The target is ureidoglycolate hydrolase from Sordariomycetes, possibly a single domain of it.

Target sequence: MFTCASRALPRRLEAGVEREVFPVTVLERHPFTSQTFVPLRADPQSRYLVVVAPSLSPSAQDQQLPVPSSRPPGTIANRELPGRGLPDLKGLRAFIATTDQAVTYGAGTWHSPMVALGPADKAIDFFVFQFANEVSVEDCQEVLFGPSTVTIRLQPQSRASKL

Starting nanobody, numbered sequentially along the chain: EVQLVESGGGVVQPGGSLRLSCVASRITSIGGTEAWYRQTPGNQRDWLATISRRKRSVYADSVKGRFTVSRDNAKNTVYLQMNSLRPEDTALYYCRDMVRPYWGQGTLVTVSS

The predicted pose of the binder on its target:
């Protein structure tokens, strides 16, 4: 079980519009493992922020990422081993989810650690389960950012979808 | 409640070294990143370095190569090793948990002859 304490996001006034912002300090992924987070024991009004990014093609800048020493079963031998490729920040996406929604990160998906939204005295508990291949390989990568490098600006009340 | 306490500041000559400590009563399981900042009078706090629970680190350009952040998870302690110190490194140094932002009193570093 994983307990995620809620936080109020900082607000910024930009061009006369105040919006909540989330500074991305870390993105992580599991090249060989999918993870599912299922909200448990949460206020029904609680929400959480999901942040994901695709991977860039392998490059010289990603040599510090730990790459598995063995190829997982079923991978194509003429391809790069999984676990290369920094986050593609141009493709970064953010979504608000409710406690009625679970999230699954596919293997190799860059994502932020969970961000529960709300007053500081609230929390969301998650049941977490994972599916890994049969190879015992170190399966967590992280990329860290300085506090002003990557910032998500949430819409002021994402009411644009009037459904 | 988690409180971070900085220590290890003092007076050192230019070119010298100093190691700061940041101790927590308990590190929360959420976020799990700690950062060092410094502040001179009349200025904003400047970010210096961040370290993750898995000991990955990133540095501001101004200190890269001279400062090293590290952690001992068994002691709930984060360190800042400062080498090749310069007079412009004179500042009040702060440690911060990025999940629950809290500023302590800091620890003063003075670099002077």

All structures and binding outcomes here come from computational prediction, and none has been measured.

The first step is I51R in the nanobody's CDR2, and predicted affinity is lower. I51 only grazes target L144, but with arginine there the complex cannot be modelled with confidence. So light a contact hardly explains the loss; the isoleucine may matter more for supporting the loop. The starting design remains the running best.

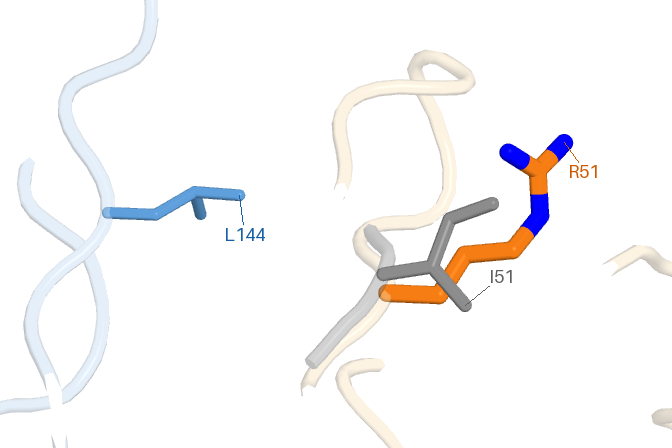
I51R near target L144, with the old side chain in gray, the new one in orange and target residues in blue. Throughout, dashed lines are the polar contacts of just the one model drawn; only those that persist from model to model count as bonds in the text.

R54M, also in CDR2, performs about as well as the running best in silico. R54 forms a salt bridge with target E28 and lies against C140 and E142. Methionine keeps the length without the charge, but the variant has no reliable pose, so the tie says little about whether the salt bridge is dispensable. R54 stays.

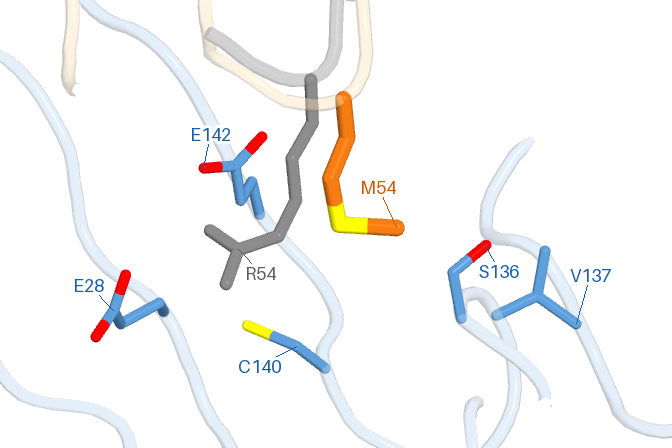
R54M with target E28, S136, V137, C140 and E142.

With S57I, predicted affinity is essentially unchanged. The serine brushes target L144, and isoleucine does no more than that. The extra hydrophobic bulk apparently finds nothing to pack into, and the mutation is set aside.

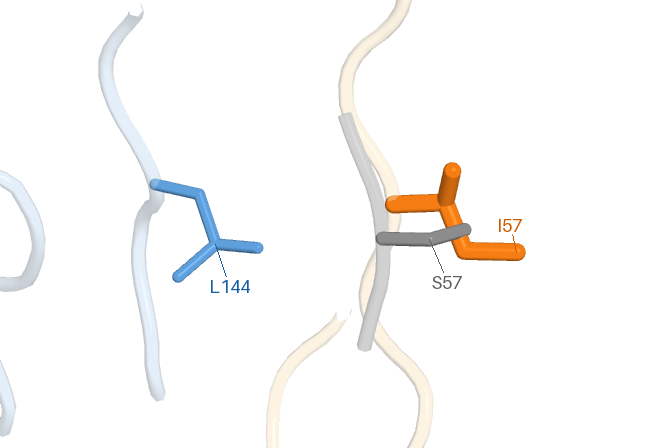
S57I beside target L144.

G32Y, in CDR1, is computed to be favorable. Glycine has no side chain and makes no consistent contact with the target, whereas tyrosine rests against target P113. Aromatic rings pack well on proline, and this added surface is a likely source of the gain. The G32Y design becomes the running best.

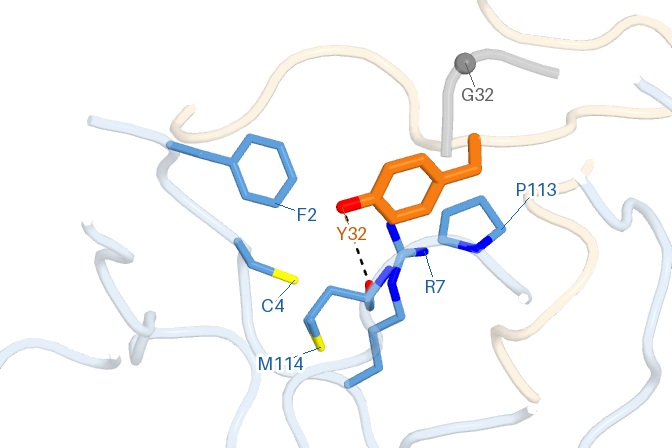
G32Y with target F2, C4, R7, P113 and M114.

The next step, D97P in CDR3, underperforms in silico. D97 forms a salt bridge with target R7, while proline holds no lasting contact, and the binder's Y32 also comes away from target P113. Both the missing charge and proline's constraint on the backbone could contribute. The aspartate is retained.

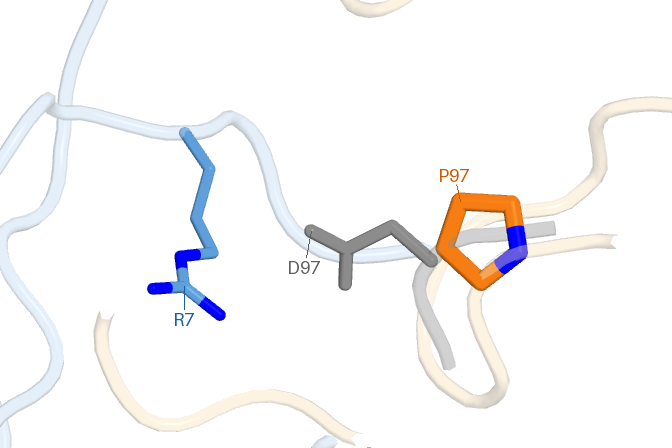
D97P next to target R7.

R54G is inferior by the score. The salt bridge to target E28 and the packing against C140 and E142 give way to a backbone hydrogen bond with E142. The pose shifts, and the binder's T33 loses its hydrogen bond to target T25. Since methionine roughly tied here, albeit with an uncertain pose, the cost may reflect lost bulk or a looser loop as much as lost charge. R54 is kept.

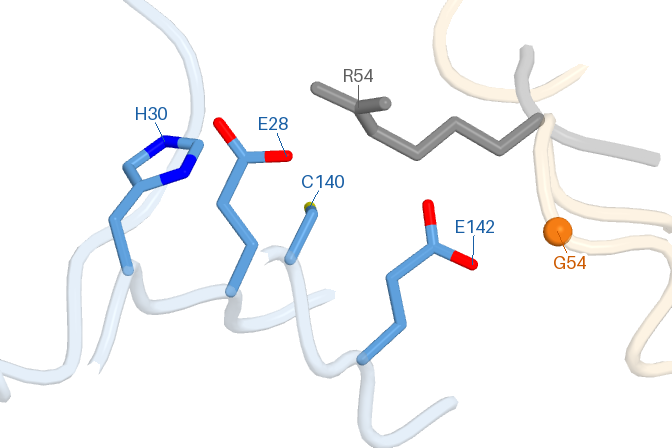
R54G with target E28, H30, C140 and E142.

Predicted affinity is much lower for S57L. The serine's only contact is its light touch on target L144, yet the leucine variant cannot be placed confidently on the target. Isoleucine, which is the same size, was tolerated before Y32 was added, so bulk alone is a poor explanation, and the contacts offer no better one. The mutation is dropped.

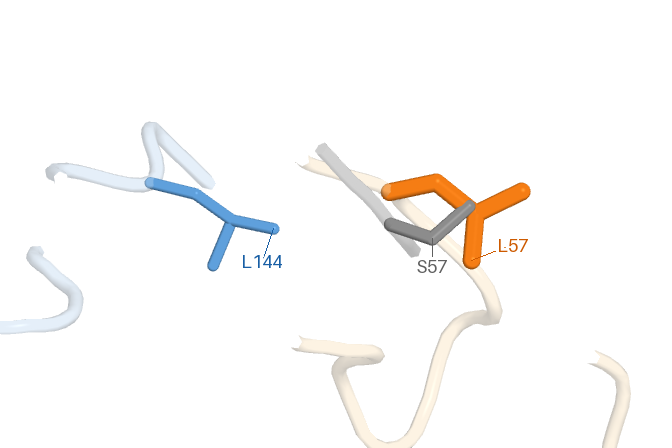
S57L beside target L144.

S57A scores level with the running best. Alanine skims target L144 just as serine does, which suggests that the hydroxyl contributes little. With nothing gained, the running best still carries only G32Y.

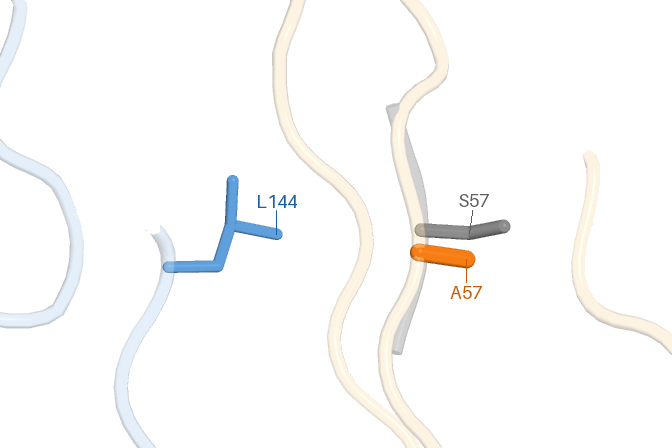
S57A beside target L144.

For R56K, another CDR2 mutation, the computed effect is neutral. Both side chains lie against target L144. Each has a long aliphatic stem that can cover a leucine, so the exact form of the charged tip seems unimportant. The arginine remains.

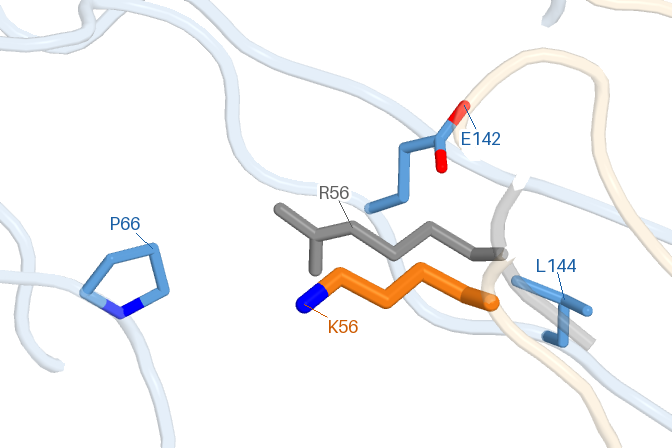
R56K with target P66, E142 and L144.

V99Y, in CDR3, outperforms the running best in silico. Valine contacts target R7 and F22. Tyrosine gives up R7, keeps F22, extends to V26, P113 and V115, and forms a hydrogen bond with S112. A ring with a polar tip plausibly suits this largely hydrophobic patch. The running best now carries G32Y and V99Y.

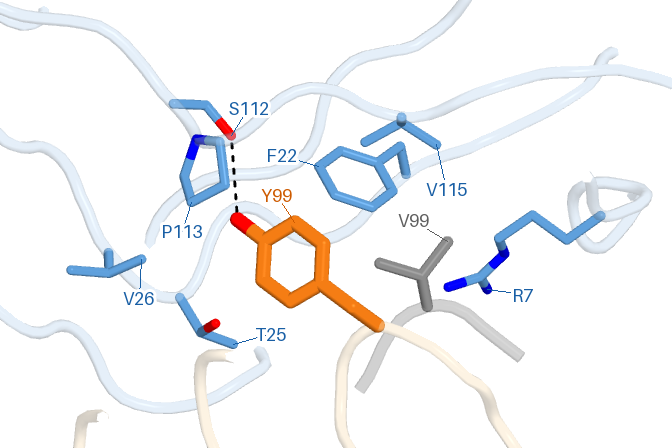
V99Y with target R7, F22, T25, V26, S112, P113 and V115.

Y99D leaves predicted affinity about where it was. Aspartate abandons the tyrosine's hydrophobic contacts and hydrogen bond, and instead sits against target R7 in a salt bridge. The charge pair appears to make up for the lost packing, so this position can engage the target in more than one way. Y99 stays.

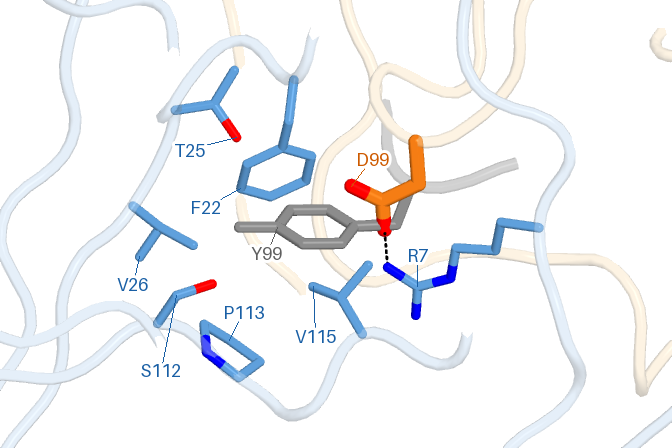
Y99D with target R7, F22, T25, V26, S112, P113 and V115.

Y99R is computed to be unfavorable. Arginine also loses the tyrosine's contacts, and is left with only a glancing touch on target R7. Unlike aspartate, it brings a positive charge toward another positive charge, so probably nothing offsets the loss. The running best is unchanged.

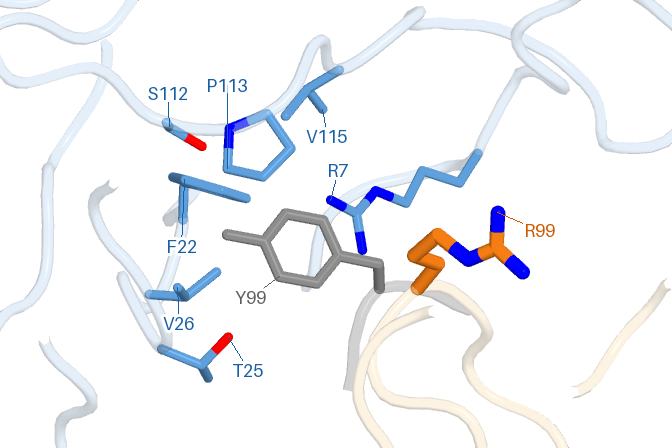
Y99R with target R7, F22, T25, V26, S112, P113 and V115.

Back in CDR2, V58Y underperforms by a wide margin in silico. Valine packs against target L144, and the tyrosine variant yields no dependable pose. A large ring may not fit where the compact valine meets the target strand, though without a trustworthy structure this is only an inference. V58 is retained.

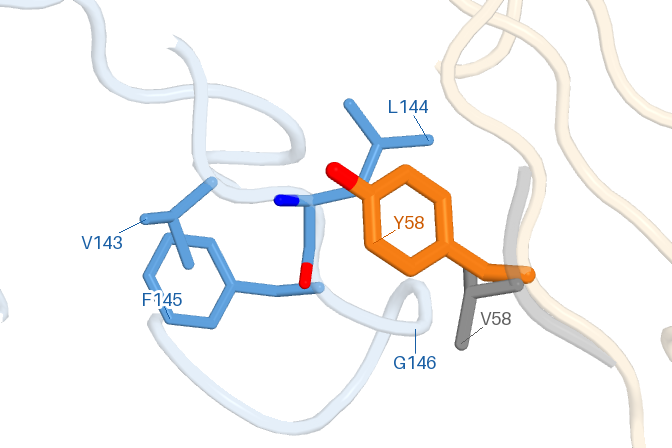
V58Y, laid onto the earlier design's pose, with target V143, L144, F145 and G146.

By the score, Y99L is on a par with the running best. Leucine keeps target F22 and V115 and adds R7, but loses V26, P113 and the hydrogen bond to S112. Meanwhile the binder's Y32 gains packing on target F22 and hydrogen bonds to T25, including its backbone. These new contacts may compensate for the smaller side chain. The mutation is not carried forward.

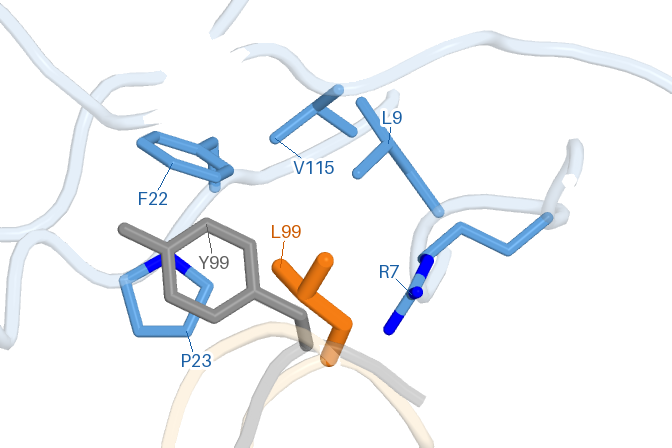
Y99L, with the old binder laid onto the new pose, among target R7, L9, F22, P23 and V115.

S52Y, in CDR2, is computed to be strongly unfavorable. Serine donates or accepts hydrogen bonds at short range, and here it makes one with target E142 while nestling against L144. With tyrosine, no convincing pose emerges. Its hydroxyl sits at the far end of a bulky ring, which likely cannot be accommodated so close to the strand. S52 stays.

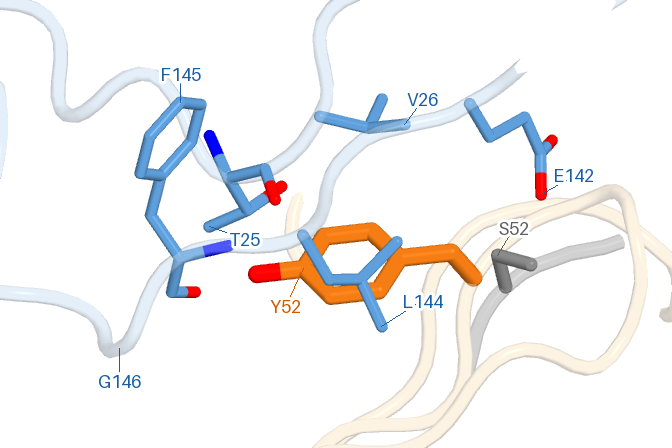
S52Y, laid onto the earlier design's pose, with target T25, V26, E142, L144, F145 and G146.

I51N is far inferior by the score. As with arginine, the isoleucine's faint contact with target L144 is replaced by an uncertain pose. Position 51 commonly points into a nanobody's core, so losses with both a charged and a neutral polar residue suggest that hydrophobic packing there holds CDR2 in shape. I51 is kept.

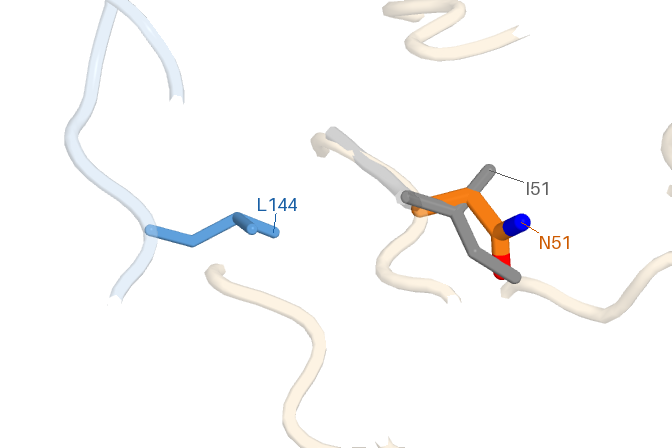
I51N, laid onto the earlier design's pose, near target L144.

With Y99H, predicted affinity is higher. Histidine keeps target F22 but trades V26, S112, P113 and V115 for packing on P23 and T25 and a hydrogen bond to the P23 backbone. The binder's Y32 also gains packing on target M114 and a hydrogen bond to its backbone. The smaller polar ring may fit this stretch well while leaving Y32 room to settle. The running best now carries G32Y and H99.

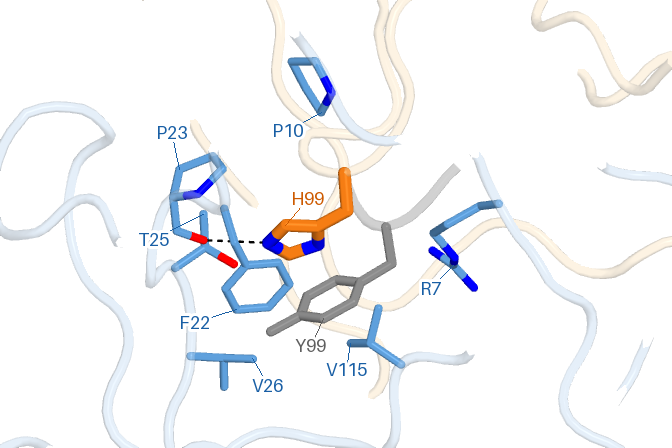
Y99H with target R7, P10, F22, P23, T25, V26 and V115.

The neighboring mutation M98D is superior by the score. Methionine packs against target T25, whereas aspartate makes only light contact with P10, P23, T25 and P147 and forms no salt bridge. These contacts do not explain the gain. A negative charge might suit the region around target R7, or influence the shape of CDR3, but neither is established. D98 joins the running best.

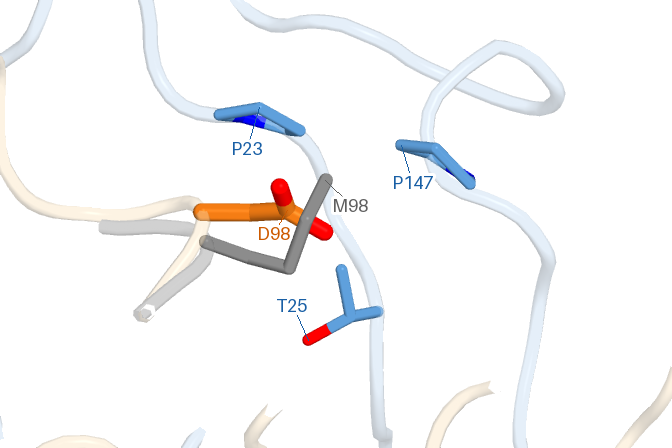
M98D with target P23, T25 and P147.

The best design overall combines G32Y, M98D and V99H. Its predicted affinity is much higher than that of the starting nanobody, and its interface is modelled with confidence.

Final nanobody: EVQLVESGGGVVQPGGSLRLSCVASRITSIGYTEAWYRQTPGNQRDWLATISRRKRSVYADSVKGRFTVSRDNAKNTVYLQMNSLRPEDTALYYCRDDHRPYWGQGTLVTVSS

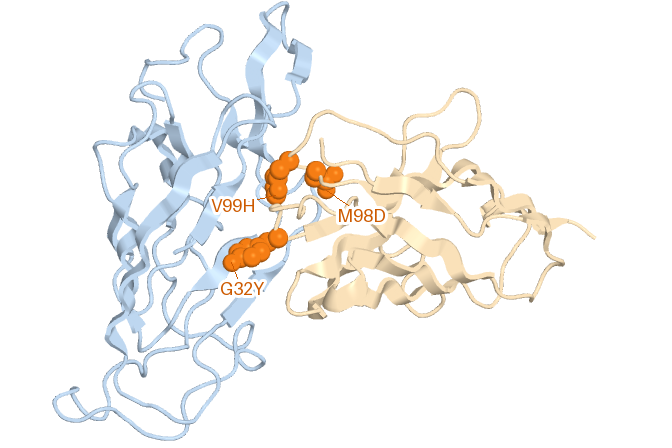
The whole final complex, with the target in pale blue, the binder in pale orange and the side chains that differ from the start as orange spheres.

For this target, the predictions favor preserving the binder's CDR2 contacts around the strand bearing target E142 and L144. Binder S52 supplies a small hydrogen-bonding side chain for E142, and R54 forms salt bridges with target E28 and E142 in the final model while covering C140. Binder S52, R56 and V58 all pack against target L144, with lysine an acceptable substitute at 56. Behind them, position 51 does best as the hydrophobic isoleucine. Binder W47 on target G146 and P147, and T33 on target T25 and V26, also carry the interface, though neither was varied.

The predicted gains lie in CDR1 and CDR3. They favor tyrosine at binder position 32 against target P113, aspartate at 97 to pair with target R7, and aspartate at 98 for reasons that remain unclear. At 99, histidine does best, packing on target F22, P23 and T25 and hydrogen bonding to the P23 backbone, with tyrosine, leucine and aspartate roughly tied behind it.

The predictions argue against tyrosine at binder positions 52 and 58, arginine or asparagine at 51, glycine at 54, leucine at 57 and proline at 97. They also disfavor arginine at 99, near target R7. Binder R100 still places a positive charge close to that same target residue, and whether replacing it would help is untested.